# Reshaping a nanobody against a flavin reductase-like protein

The starting design was a 120-residue nanobody, set against a flavin reductase-like domain-containing protein from Pseudomonadota through all three CDRs and part of its framework. All structures and binding effects here are model predictions, not experimental findings.

Target: MEFDTRSLRDALGLFVTGVTVITARNEAGVPFGVTANSFNSVSMDPPLILWSLSRASRNVSAFKKAEHFCVHILRENQQELSRRFAMSDIDKFEGMEFEPGAGGVPILPGSAARLECRTYAQHDGGDHVIFLGEVIRIAADHDARPLLFHGGRYAVLSDTINS

Starting nanobody: QVQLQESGGGSVQAGGSLRLSCVASGSVSRIRAYDWYRQAPGKQRELVAGILDGDVALYGDFVKGRFTISRDNAKNTVYLQMDSLKPEDTAVYYCAASENVLWYYGYRYWGHGTQVTVSS

The two are predicted to dock like this:
Amino acid sequence: MEFDTRSLRDALGLFVTGVTVITARNEAGVPFGVTANSFNSVSMDPPLILWSLSRASRNVSAFKKAEHFCVHILRENQQELSRRFAMSDIDKFEGMEFEPGAGGVPILPGSAARLECRTYAQHDGGDHVIFLGEVIRIAADHDARPLLFHGGRYAVLSDTINS
Amino acid sequence: QVQLQESGGGSVQAGGSLRLSCVASGSVSRIRAYDWYRQAPGKQRELVAGILDGDVALYGDFVKGRFTISRDNAKNTVYLQMDSLKPEDTAVYYCAASENVLWYYGYRYWGHGTQVTVSS
Repeated sequence: MEFDTRSLRDALGLFVTGVTVITARNEAGVPFGVTANSFNSVSMDPPLILWSLSRASRNVSAFKKAEHFCVHILRENQQELSRRFAMSDIDKFEGMEFEPGAGGVPILPGSAARLECRTYAQHDGGDHVIFLGEVIRIAADHDARPLLFHGGRYAVLSDTINS
Repeated sequence: QVQLQESGGGSVQAGGSLRLSCVASGSVSRIRAYDWYRQAPGKQRELVAGILDGDVALYGDFVKGRFTISRDNAKNTVYLQMDSLKPEDTAVYYCAASENVLWYYGYRYWGHGTQVTVSS
């Protein structure tokens, strides 16, 4: 049974995710970043996470060379930040406040959580590169409600399910 | 497929206003976002404004409250109200539509553009 790209994309879209913005600096010290919903946990010991980036991204070469990056798990009111870092045709850091994190990577304000990572490994994922990061510093707002992605749209949590 | 047709461009003196329209036709039920972009001669294309379902609007930093994006779902039309226009706003303005708010997961459609010229 064959399927087309649209059918695959539609099926993948049924899997709800959070939304992340991932930041780093290139070899010249210039900040860069990208929105991704491919984040997942990998290991507790060592503490590893993964995410993947399309090889068509202007940022893929710089991420492959980066020794550090920061994963920002977005809060439900950060749709603008998500859209900004998803675009390829703008200066994503123009007018933006940020502080240096581990390895000097940009730390953006307002996230629900952030995971500062040292690059651990990279793997071929077809038309994507899979990045693993070892988490070396964390911050979290335990009261935060996350930004969700489902069906090509942003969403927010409604209620929790009690058991 | 989705087709986008812009209108409303033209010439105006600095400080003036223009209202751009973008009419979408075709498979519009799959569209999750509409955006306005602009490109001046010799410059890279830049985001002006975007709008999601439910009136959530996003603006490029240079807009600084001067432009307003809106939509009329009954007419499949997106508007860009541009006030306090400056010569720097001179550009071709393009309407874009996306099936996914995280663009690399979905198809994206572009209009042909409409010229805006702001004279000093």

Numbering is sequential along each chain and follows no antibody scheme.

The site was rich in arginine. The binder's Asp35, Asp53, Asp61 and Glu99 formed salt bridges with target Arg83, Arg153, Arg84 and Arg6, respectively, while its Arg30 and Arg45 paired with target Asp10 and Asp89. In CDR3, Val101 and Leu102 lay against the target's Phe149 and Tyr154. Each design was made from, and compared with, the best so far, the incumbent.

## L58Q and L102Q

The L58Q, L102Q variant showed a large loss of predicted affinity. Leu58 in CDR2 had rested on target Glu80 and Arg83, and Leu102 on Asn37, Phe149 and Tyr154. With glutamine at both, no reliable pose emerged. Polar amides probably suited these packing sites poorly, though the two effects could not be separated.

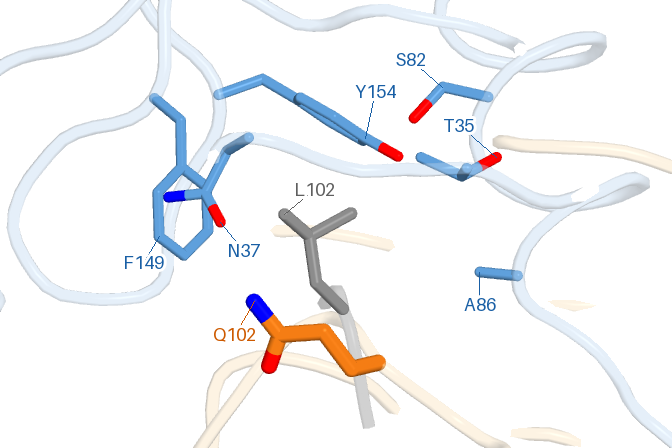
L102Q laid onto the earlier pose, with the old side chain gray, the new one orange, and target residues including Asn37, Phe149 and Tyr154 blue. These views use one predicted model apiece and draw its polar contacts as dashes; only those that persist from model to model count as bonds in the text.

## L52P and Y104Q

Binding-wise, the L52P, Y104Q variant was predicted to be impaired. Leu52 in CDR2 had packed against target Arg83 and Tyr154, whereas Tyr104 in CDR3 only grazed Thr35 and Ala36. The variant could not be placed with confidence. Proline may have distorted CDR2, but the glutamine could also have contributed.

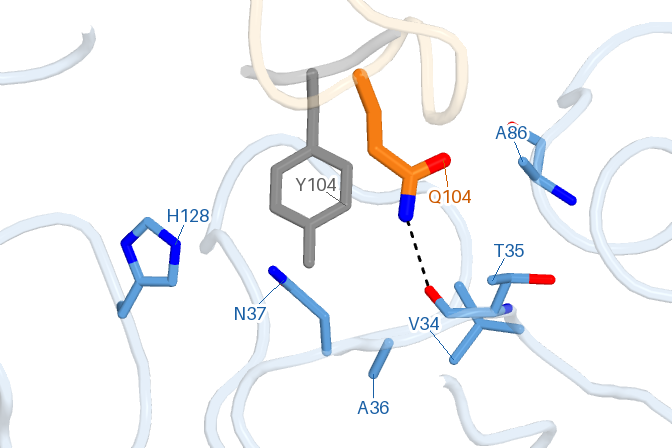
Y104Q near target Thr35, Ala36 and Asn37.

## Y104W and Y107L

As for Y104W with Y107L, the design was predicted to bind much like the incumbent. Tryptophan at 104 found no lasting contact, and CDR3 position 107 exchanged target Arg6 for Arg9. Packing on target Gly152 passed from the binder's Asn100 to its Arg32. These trades apparently evened out.

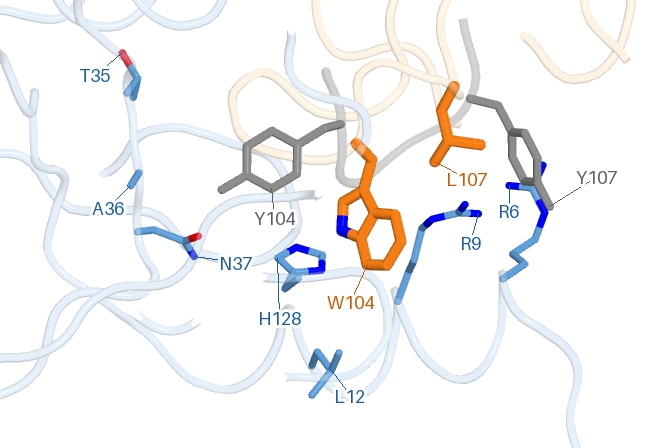
Y104W and Y107L with target Arg6, Arg9, Thr35 and Ala36.

## L102G

In the L102G mutant, predicted binding was diminished. Glycine removed the side chain that had covered target Asn37, Phe149 and Tyr154, and the pose became uncertain. This single change suggested that the leucine mattered, through hydrophobic burial, restraint of the loop, or both.

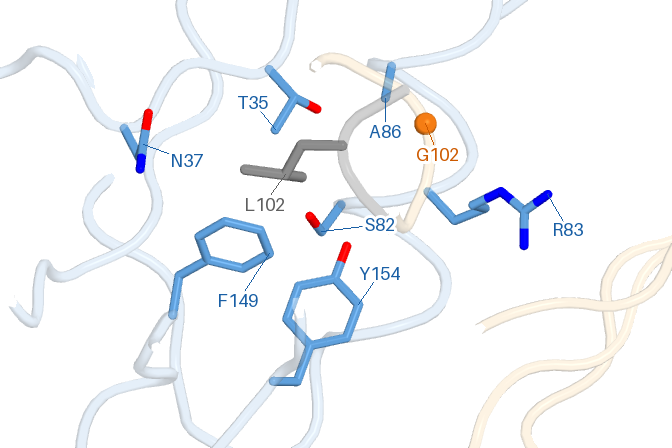
L102G beside target Asn37, Phe149 and Tyr154.

## Y59N

With Y59N in place, the binder appeared to match the incumbent in predicted binding. Tyrosine and asparagine alike only brushed target Glu80, so this CDR2 ring seemed to contribute little.

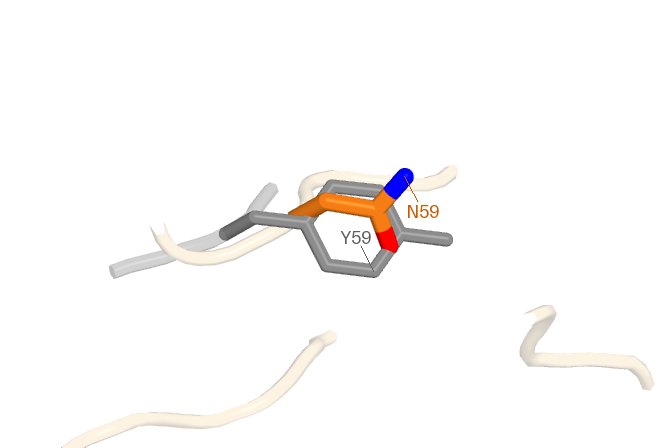
Y59N, with no target residue near enough to be drawn.

## R30Y and L58N

The R30Y, L58N variant lost predicted affinity. Arg30 in CDR1 had lain against target Arg6, despite their like charges, and formed a salt bridge with Asp10 that tyrosine could not replace. Asparagine also took away Leu58's nonpolar surface against target Glu80 and Arg83. No dependable pose remained, and either change could have been responsible.

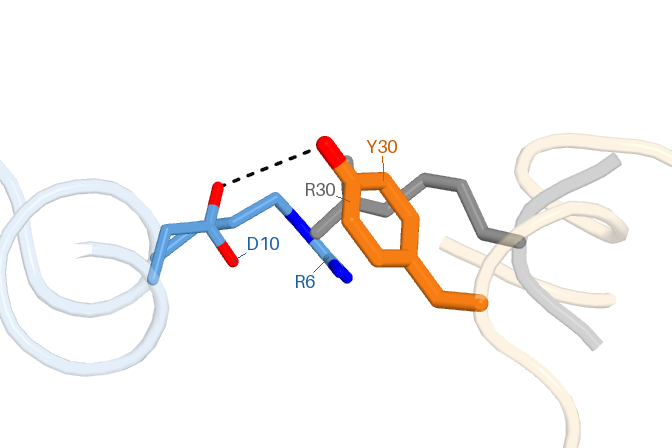
R30Y with target Arg6 and Asp10.

## L58E and Y59F

For binding, the L58E, Y59F variant was predicted to be severely impaired, and its pose was unresolved. Glutamate might have paired with target Arg83, but it also replaced a leucine resting on the acidic Glu80. Since peripheral position 59 had tolerated asparagine, L58E was the likelier cause, though it was not tested alone.

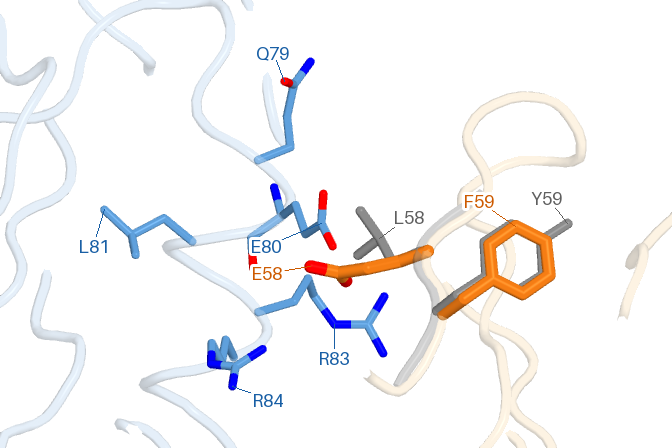
L58E and Y59F laid onto the earlier pose, near target Glu80, Arg83 and Arg84.

## D35W

With D35W, the nanobody was predicted to bind far more loosely than the incumbent. Asp35 in CDR1 had formed a salt bridge with target Arg83, an arginine on which Leu52, Leu58 and Trp103 also packed. Tryptophan gave no credible pose, presumably because it removed the countercharge and added bulk at a crowded spot.

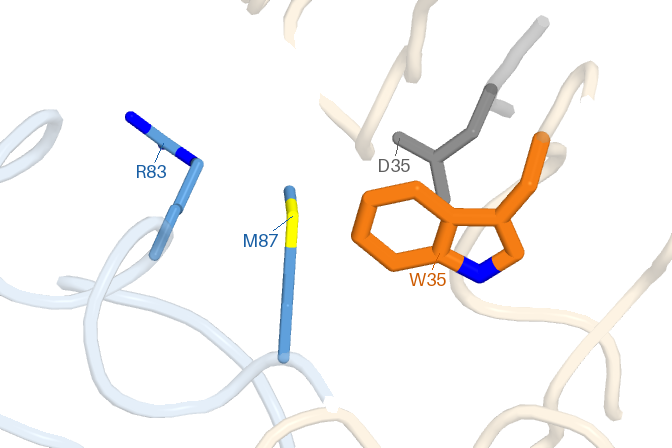
D35W with target Arg83 and Met87.

## L52F and Y105S

The L52F, Y105S mutant preserved predicted binding. Phenylalanine kept the packing on target Arg83 and Tyr154 and also reached Gln79. In CDR3, serine lost the hydrogen bonds that residue 105 had made to target Arg9 and Asn37. The binder's Trp103 took over both partners while leaving Met87, Tyr107 bonded to the Arg6 backbone, and Asn100 left Gly152. The rearrangement brought no net benefit, so the starting design remained the incumbent.

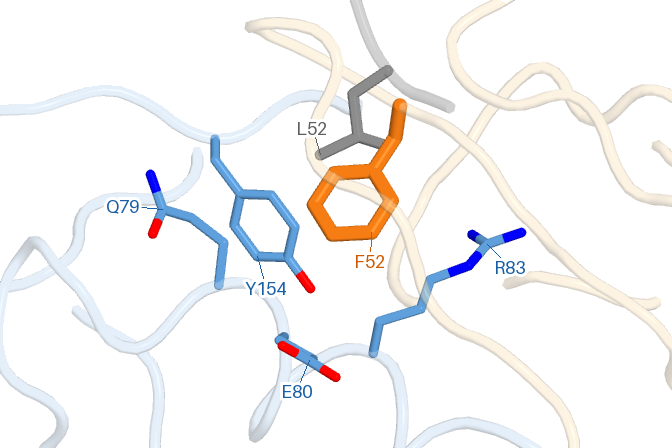
L52F among target Gln79, Glu80, Arg83 and Tyr154.

## E99D and V101Q

Carrying E99D and V101Q, the binder was predicted to fall far short of the incumbent, with no trustworthy pose. Glu99 in CDR3 had paired with target Arg6, and aspartate kept the charge but shortened its reach. Val101 had packed on target Phe149, Arg153 and Tyr154 while bonding backbone to backbone with Gly152. A longer, polar glutamine plausibly upset that fit, though neither change was isolated.

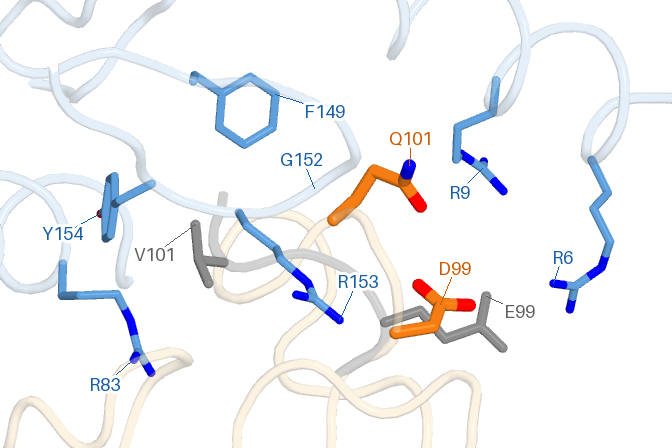
E99D and V101Q laid onto the earlier pose, with target Arg6, Phe149, Gly152, Arg153 and Tyr154.

## L52T and Y105L

The L52T, Y105L variant gained predicted affinity and became the incumbent. The smaller threonine kept target Arg83 but released Tyr154, while Leu105 traded hydrogen bonds for hydrophobic packing on Phe149. The binder's Val56 now met Gln79, Leu58 reached Arg84, and the Val101 backbone bonded to Arg83, although Leu102 left Asn37 and Tyr154. The pair seemed to let the loops settle more favorably.

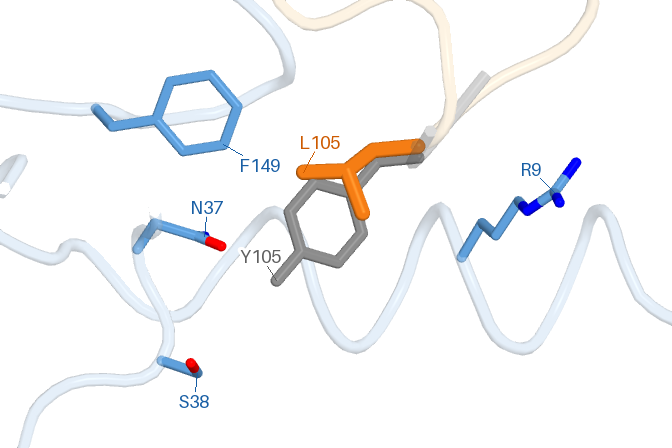
Y105L near target Arg9, Asn37 and Phe149.

## D35Q and L105Y

In binding terms, the D35Q, L105Y variant was predicted to be badly impaired, and no convincing pose was found. Glutamine removed the charge facing target Arg83, while tyrosine replaced the leucine on Phe149. Because the starting design had accommodated Tyr105, the lost salt bridge was the stronger suspect, consistent with D35W.

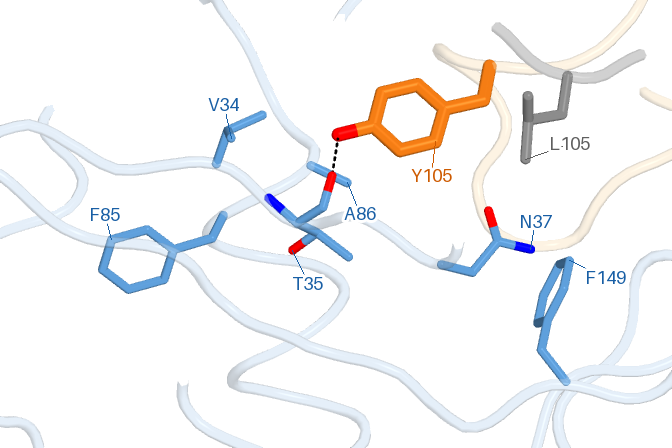
L105Y near target Thr35, Asn37 and Phe149.

## W103P

As for W103P, this design was predicted to bind more tightly than the incumbent, and replaced it. By this stage Trp103 in CDR3 only skimmed target Ala86, Met87 and Ser88. Proline packed on Met87, and the binder's framework Leu47 gained packing on Ile90 and a backbone-to-backbone hydrogen bond with Asp89. The compact ring may have stiffened CDR3 and let the framework approach.

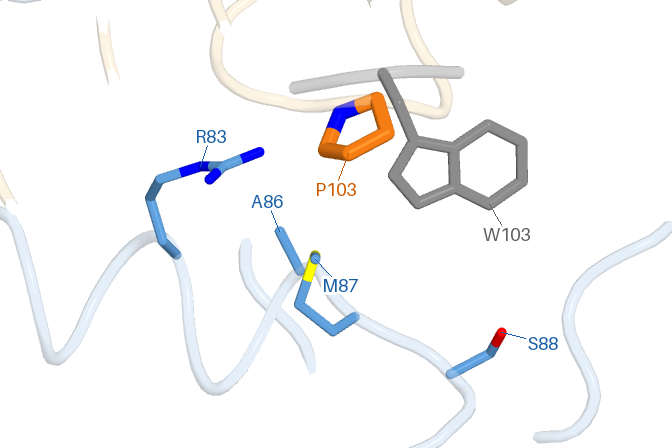
W103P beside target Ala86, Met87 and Ser88.

## A57T and Y104S

The A57T, Y104S mutant showed enhanced predicted binding, and both changes were carried forward. CDR2 position 57 hardly touched target Glu80 before or after. Tyr104 had by now been packing on target Ala86 and bonding to the Thr35 backbone, whereas serine merely grazed Arg9. The contacts did not explain the gain.

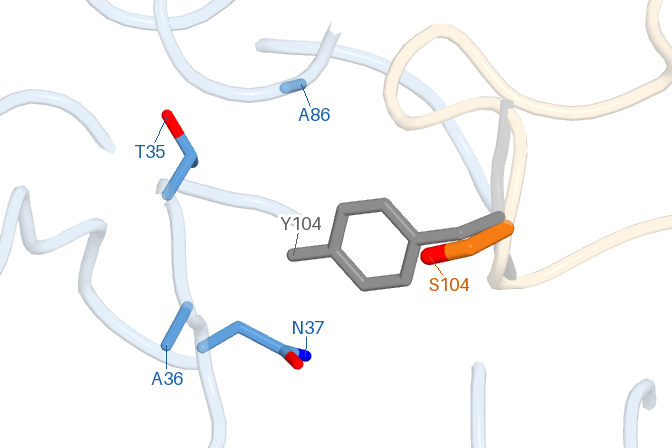
Y104S near target Thr35, Ala36, Asn37 and Ala86.

## A33F and L102I

With A33F and L102I in place, the binder was predicted to underperform the incumbent by a wide margin. CDR1 position 33 still only skimmed target Arg83, and isoleucine kept leucine's packing on Thr35 and Phe149. The binder's Arg32 gained a hydrogen bond to the Gly151 backbone, but Tyr37 and Leu47 lost their contacts with target Asp89, and Leu58 left Arg84. Added bulk at 33 or altered branching at 102 may have tilted the framework away.

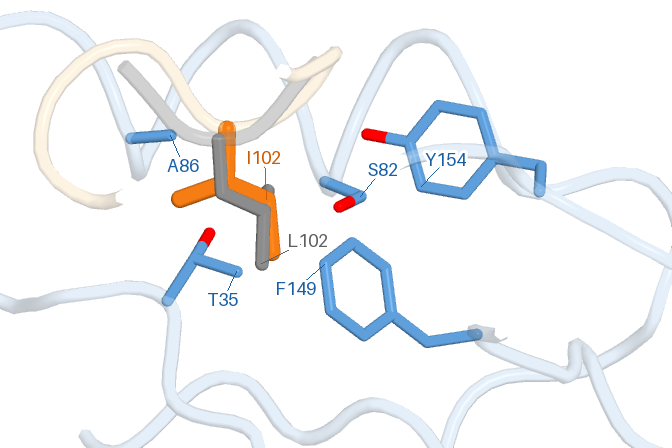
L102I among target Thr35, Phe149 and Tyr154.

## The final design

The best design carried L52T, A57T, W103P, Y104S and Y105L. It was predicted to bind far better than the start, with a confidently modelled interface.

Final nanobody: QVQLQESGGGSVQAGGSLRLSCVASGSVSRIRAYDWYRQAPGKQRELVAGITDGDVTLYGDFVKGRFTISRDNAKNTVYLQMDSLKPEDTAVYYCAASENVLPSLGYRYWGHGTQVTVSS

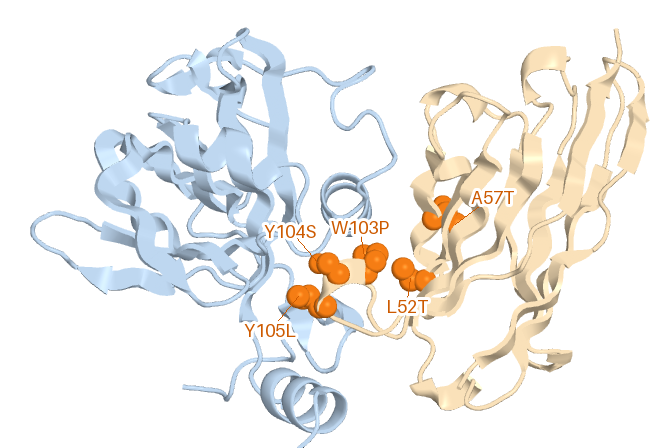
The final complex, with the target pale blue, the binder pale orange, and side chains differing from the start as orange spheres.

## What this target wants

The predictions favored acidic binder residues facing the target's arginines. The evidence was best for Asp35 against Arg83; the pairs from Asp53 to Arg153, Asp61 to Arg84 and Glu99 to Arg6 persisted but were not tested singly. The binder's Arg30 supplied the opposite charge for target Asp10.

They also favored aliphatic side chains at the packing sites: Val101, Leu102 and Leu105 around target Phe149, and Leu58 across Glu80, Arg83 and Arg84. Compact residues at 52, 103 and 104 featured in the improved designs, though only Pro103 was isolated. It accompanied closer contact between the binder's Leu47 and target Asp89 and Ile90. Position 59 appeared permissive.

The changes to avoid, on these predictions, were replacing Asp35 and stripping the side chain from 102. Polar residues at 58, 101 or 102, tyrosine at 30, proline at 52, and Phe33 with Ile102 also fared poorly, although all were seen only in paired changes.